User: How can a nanobody grip a site where exposed hydrophobic side chains, which favor burial, sit among charged and polar groups that need water or a partner?

The target is a GNAT family protein: MNIRRLLVSDAPAVQALRLAGLLEAPTAFGSSHEEEKDWPTSVVATLLQHGVDLAFFGAFRAQSLIGAVAFDRERVTHRSHKGLIWGMYVLPDYRSMGVARALLAHLLAFAADVPGVRQLNATVNSGNAIALRLFESFGFRAFGVEPDAMFIAGQFHSETHLCLHLSSTSTR

The starting nanobody is: QVQLQESGGGLVQAGGSLRLSCAASGNTFRLLVMGWYRQAPGKEREFVAAISWDGTKSYADSVKGRFTISRDNAKNTVYLQMNSLKPEDTAVYYCASHFPSYWGQGTQVTVSS

Predicted complex (target, then binder):
């Protein structure tokens, strides 16, 4: 298994993985399969350019993309010390094999080197104990539960908000 | 939570120019990619152009070299400059966002021969 930053050339694979996740695990995503299914791949490609403020990481098995996660620095000036983690998904056949852990570890190492980013925030469906334990194992701490954060297939879902403060190894 | 409002459509002669605007309001914090789509009568909606927050652009082949997308993040506004317009550009033009997905109501562009 190889973890690397996703590039513009990965856009078809990223889109396919994301669409699979939107069908299989809709509570892990803020948008729906119906909303995204007809987007051109070139739109996805615009998210995969090289920069430090928005980065996607992929897990590969034998050249196949099997999981992904995004680091997304907040762009409002007063919030630019914060990074968001979103879009974490691993194909069902590759779960319980350490893929999500490896993706998150890679993202954290990347984020530690982004100048000015001092904390990471994540939001997890409150019913997803596996994801909650994963984030907590990296030192994320829950700081709130948002009731009725999403309404999917006739059911309301709460979300747990987590934060990790990054070690300050950079001088200001 | 986000509203998108198009403006700038109208009637123009072939070879002419129009500039469309799309103002975003509400919780615009995470509008990473914005773009334009168009739909002519009896046809499927088609992609025209997109722009990411950092200014990376994408265009449909049919409009490359004639249309320019741009973005003012301070105003939460996206623009489509349409030059060398052709009758086949006649359509309702929709502003859209991606990640997350929102749509405007559309603005009519009519290009007369």
């Amino acid at each position: 298994m190889n973890i690397r930053r996703l590039l513009v050339s990965d856009a078809p694979a990223v889109q396919a993985l994301r669409l699979a996740g939107l069908l299989e695990a809709p509570t892990a995503f803020g948008s729906s399969h119906e909303e995204e299914k007809d987007w051109p791949t070139s739109v996805v490609a615009t998210l995969l350019q090289h920069g430090v403020d928005l980065a996607f990481f992929g897990a590969f098995r034998a050249q196949s993309l099997i999981g992904a996660v995004a680091f997304d620095r907040e762009r409002v000036t007063h919030r630019s010390h914060k990074g968001l983690i979103w879009g974490m998904y691993v194909l069902p056949d590759y779960r319980s094999m350490g893929v999500a852990r490896a993706l998150l570890a890679h993202l954290l190492a990347f984020a530690a080197d982004v100048p000015g980013v001092r904390q990471l925030n994540a939001t997890v469906n409150s019913g997803n104990a596996i994801a909650l334990r994963l984030f907590e194992s990296f030192g994320f701490r829950a700081f709130g539960v948002e009731p009725d954060a999403m309404f999917i297939a006739g059911q309301f879902h709460s979300e747990t908000h987590l934060c990790l403060h990054l070690s300050s190894t950079s001088t200001r | 939570q986000v509203q998108l409002q198009e403006s700038g459509g109208g009637l123009v002669q072939a070879g002419g120019s129009l500039r469309l605007s799309c103002a975003a309001s509400g919780n615009t914090f995470r509008l990473l990619v914005m773009g334009w789509y168009r739909q002519a009568p009896g046809k499927e909606r088609e992609f025209v152009a997109a722009i990411s927050w950092d200014g990376t652009k994408s265009y449909a082949d049919s409009v490359k070299g004639r249309f320019t997308i741009s973005r003012d993040n301070a105003k939460n506004t996206v623009y489509l400059q349409m030059n060398s317009l052709k009758p086949e550009d006649t359509a309702v033009y929709y502003c859209a966002s991606h990640f997350p997905s929102y749509w405007g109501q559309g603005t009519q562009v009519t290009v007369s021969s």

Reply: It has to cover the greasy surface without stranding the polar groups. Every structure and binding effect here comes from computation, not measurement. Numbering runs sequentially along each chain, not by an antibody scheme, and each round is compared with the baseline, the best design so far.

User: Quick sanity check on R30H, L32Q, S52H and S97W: gain, loss, or wash?

Reply: A large predicted loss. In the baseline, binder Arg30 forms a salt bridge with target Asp72, and binder Leu32 lies against target Leu47 and Arg75. Giving up that charge and hydrophobic surface may hurt, but the variant has no reliable modelled placement to confirm it.

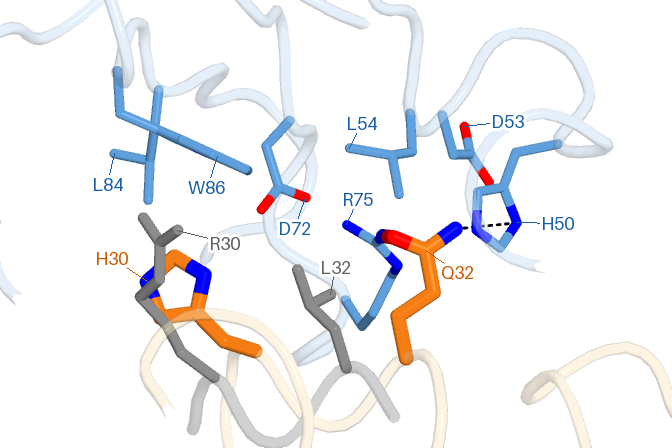
L32Q and R30H near target Leu54, Asp72 and Arg75, with old side chains gray, new ones orange and target residues blue. The close-ups each come from a single predicted structure, whose polar contacts are dashed; the text follows the consensus of the predictions, so the two can differ.

User: Say what R30W with F99M does to the interaction.

Reply: It loosens the predicted interaction. Binder Met99 keeps the phenylalanine's target partners, Arg18, Trp39, Leu47 and Trp86, but binder Trp30 finds no lasting contact. The missing salt bridge is a plausible cause, though neither swap is isolated.

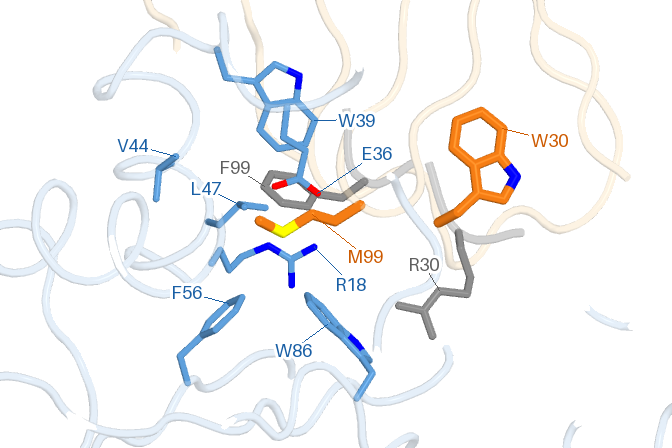
F99M and R30W, with target Arg18, Trp39, Leu47 and Trp86.

User: Statement: W53Y with S58H would impair recognition of the target. True?

Reply: True, recognition is predicted to suffer. Binder Tyr53 still meets target Arg75, and binder His58 keeps the hydrogen bond to target Ser42 while reaching Val43. Contacts shift elsewhere, however: some form, while binder Leu32 leaves target Leu47 and binder Thr56 loses its bond to target Gln49. That rearrangement may be the cost.

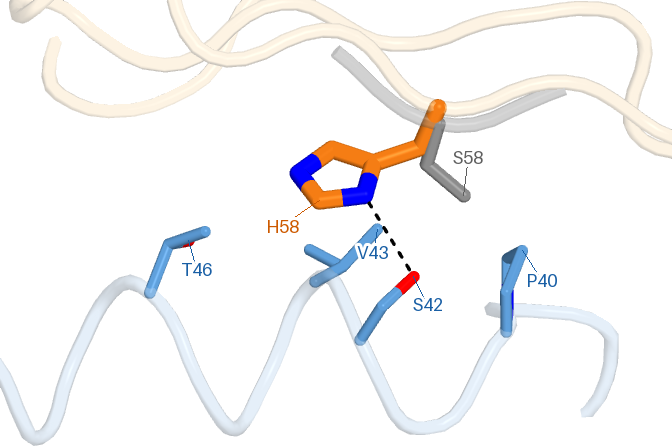
S58H near target Ser42 and Val43, with the old binder laid onto the new pose.

User: Do L32E, S52Y, T56K and S101L make this a weaker binder?

Reply: Yes, a far weaker one in the prediction. Binder Leu32 beside target Leu47 becomes charged, and binder Ser52 and Thr56, both against target Thr46, grow larger. Buried charge and crowding are possible, but the new contacts are too uncertain to read.

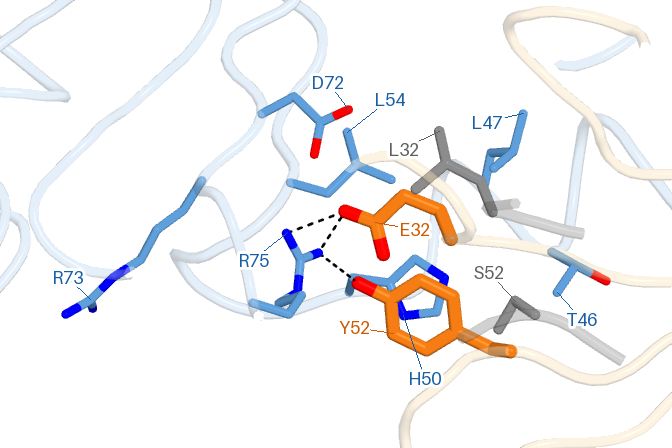
L32E and S52Y near target Thr46, Leu47 and Arg75.

User: Quick check on R30K, D54L, T56D and S101H: gain, loss, or wash?

Reply: A heavy computed loss, with no dependable bound arrangement. Lysine keeps binder Arg30's charge but lacks its forked hydrogen-bonding group, and aspartate puts a charge where binder Thr56 meets target Thr46. Either could contribute.

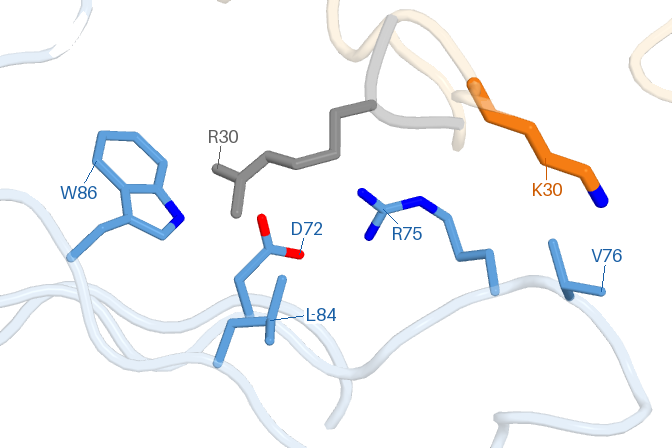
R30K near target Asp72 and Leu84, with the variant laid onto the earlier design's pose.

User: What do F29W, S52Y, D54L and F99G do to the interaction?

Reply: They are predicted to loosen it greatly. Glycine removes the ring that binder Phe99 sets among target Trp39, Leu47 and Trp86, probably leaving a hollow. With four swaps and no trustworthy complex, that remains an inference.

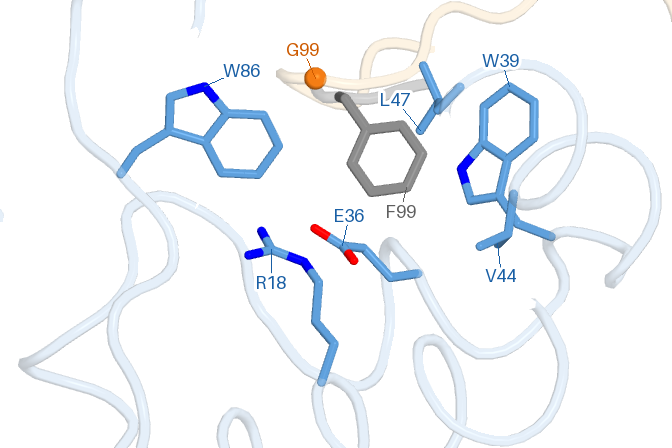
F99G beside target Trp39, Leu47 and Trp86.

User: D54L with S97M would impair recognition. True?

Reply: Not true; predicted recognition stays about steady. Binder Asp54 and Ser97 only graze the target. Their replacements do little more: Leu54 rests on target His50, and Met97 holds no consistent contact. The starting design remains the baseline.

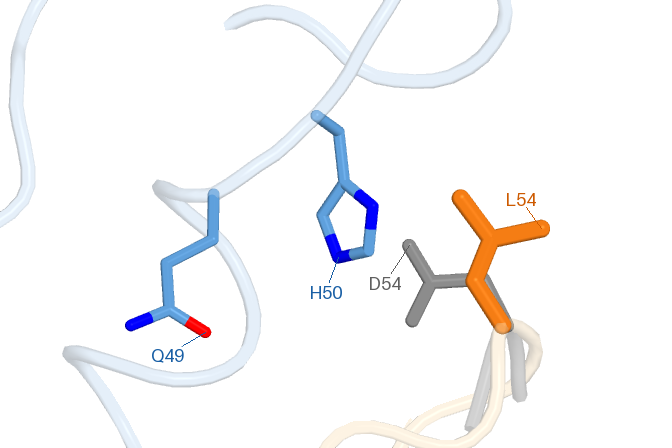
D54L beside target Gln49 and His50.

User: Is the binder weaker with L32N, T56S, F99N and S101T?

Reply: Not weaker, just roughly equivalent as modelled. Binder Asn99 keeps target Trp39 and Trp86 but loses Arg18 and Leu47, while binder Asn32 hydrogen-bonds to target Asp72 and Arg75. New polar bonds may offset lost packing. None of these swaps is kept.

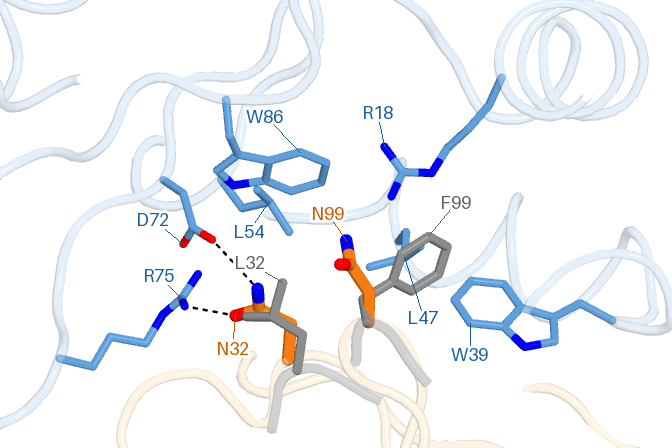
F99N and L32N with target Trp39, Asp72, Arg75 and Trp86.

User: T56I, H98Y, F99L and S101G: gain, loss, or wash?

Reply: A predicted gain, and all four enter the baseline. Where histidine meets target Trp39 and Val43, binder Tyr98 also reaches target Glu36, Val44 and Leu47. Binder Leu99 gives up target Trp39 but keeps Arg18, Leu47 and Trp86. Binder Ile56 trades a hydrogen bond for packing against target Gln49, and binder Gly101 bonds through its backbone to target Ser31. Fuller coverage of the hydrophobic patch may explain the gain, but the credit belongs to the set.

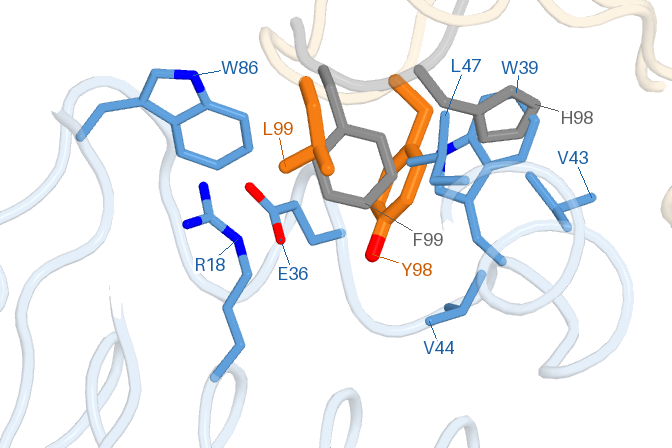
F99L and H98Y among target Trp39, Val43, Val44, Leu47 and Trp86.

User: Say what G35F with G101A does to the interaction.

Reply: It sharply loosens the modelled interaction. Binder Phe35 gains contact with target Trp39 and Val43, but binder Tyr37 loses its bond to the backbone of target Asp38, and binder Ala101 lacks the bond to target Ser31. These glycines may provide room or backbone freedom that their neighbors need.

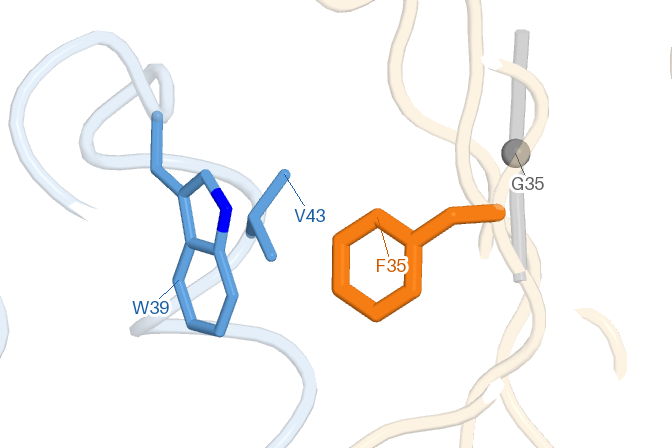
G35F beside target Trp39 and Val43.

User: Statement: G35K, A50Q, Y98W and G101S would impair recognition. True?

Reply: True, severely so in the prediction, which yields no convincing complex. Binder Gly35 and Ala50 just brush target Trp39, so long polar replacements could crowd that ring and shed water without finding partners.

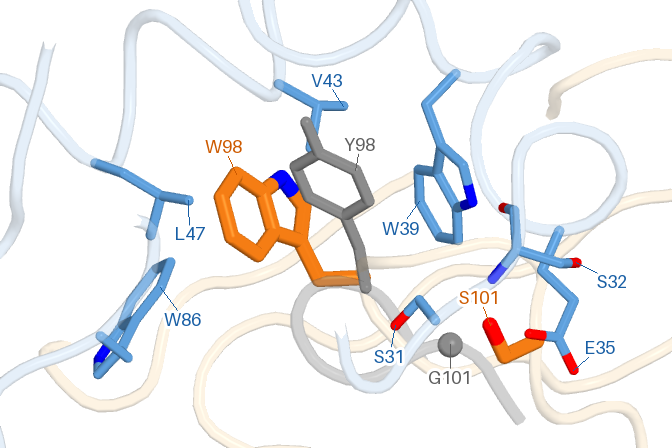
Y98W and G101S near target Ser31, Glu35 and Trp39, with the variant laid onto the earlier design's pose.

User: Would L32I with V33Q make a weaker binder?

Reply: Yes, it is expected to be much weaker. Binder Ile32 exchanges target Trp86 for Leu47. Binder Gln33 keeps valine's target partners, Val43 and Leu47, and adds hydrogen bonds, but binder Tyr98 loses target Val43 and binder Ser58 its bond to target Ser42. A longer, polar side chain here may displace its neighbors.

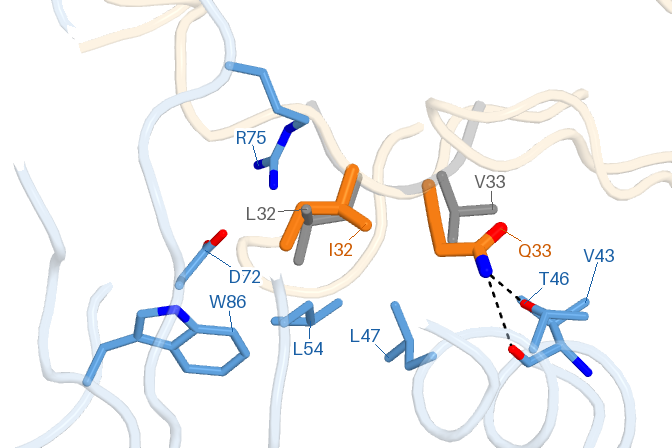
L32I and V33Q near target Val43, Thr46, Leu47 and Leu54.

User: Quick check on W53Y, S58F, S97N and Y98W: gain, loss, or wash?

Reply: A large modelled loss. Binder Trp98 retains tyrosine's partners and adds a hydrogen bond to target Glu36. Binder Phe58 gains packing but cannot hydrogen-bond to target Ser42 as serine does. That may matter, though the contacts do not account for so large a drop.

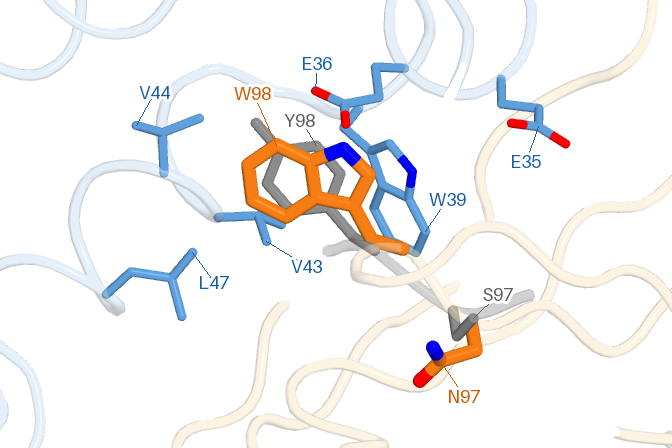
Y98W and S97N near target Glu36, Trp39 and Val43.

User: What does S58N with P100E do to the interaction?

Reply: It tightens the predicted interaction, and both swaps join the baseline. Binder Asn58 keeps the hydrogen bond to target Ser42 and adds packing there and on Val43. Binder Glu100, like proline, only skims the target, but the backbone of binder Leu99 now bonds to target Ser31, perhaps because the loop is freer. Either swap could be responsible.

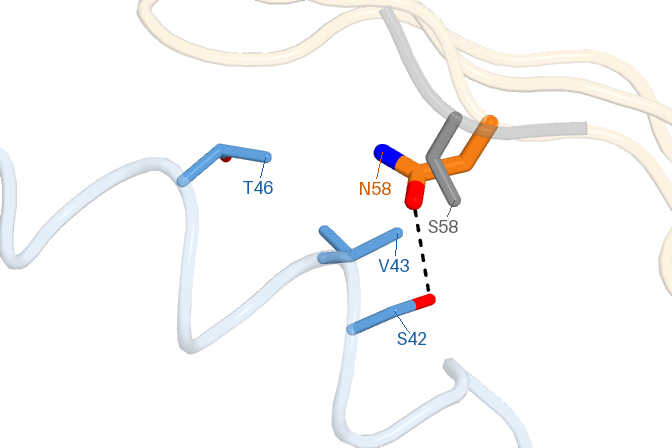
S58N beside target Ser42, Val43 and Thr46.

User: G35N, W53R, Y98S and G101K would impair recognition. True?

Reply: True, computed recognition is badly impaired. Serine cannot cover what binder Tyr98 covers, and replacing binder Trp53 with arginine puts a like charge beside target Arg75. Both explanations are tentative, since the variant's placement is unresolved.

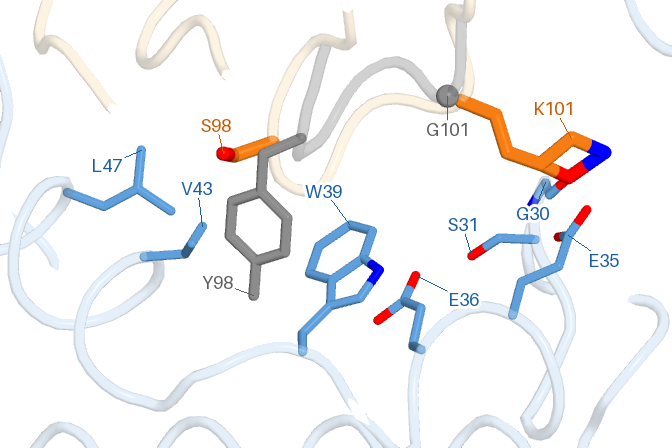
Y98S and G101K near target Ser31, Glu35, Trp39 and Val43.

User: Which design is best overall, and what does this target want?

Reply: The design carrying T56I, S58N, H98Y, F99L, P100E and S101G, which is predicted to bind far better than the start.

Its sequence is: QVQLQESGGGLVQAGGSLRLSCAASGNTFRLLVMGWYRQAPGKEREFVAAISWDGIKNYADSVKGRFTISRDNAKNTVYLQMNSLKPEDTAVYYCASYLEGYWGQGTQVTVSS

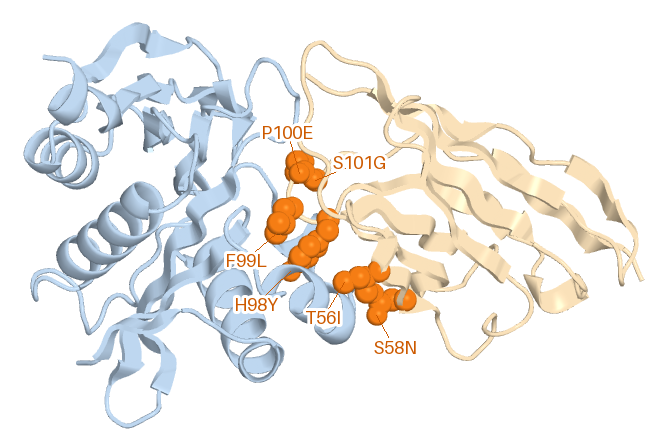
The whole final complex, target pale blue and binder pale orange, with side chains that differ from the start as orange spheres.

The predictions favor hydrophobic cover over target Trp39, Val43, Leu47 and Trp86, supplied by the binder's aromatic Tyr98 and Phe47 and aliphatic Leu32, Val33 and Leu99. Nearby, binder Ile56 covers target Thr46, and binder Trp53 lies against target Arg75.

They also favor matched polar partners: binder Arg30 for target Asp72, a compact hydrogen-bonding residue such as binder Asn58 for target Ser42, and binder Tyr37 for the target backbone at Asp38 and Trp39.

Combinations that enlarge binder Gly35 or Gly101, replace Arg30, or put glutamine at 33 or tryptophan at 98 all fare poorly, although no swap is assessed alone. Avoid adding bulk merely to gain contacts, because in these models it often costs others nearby.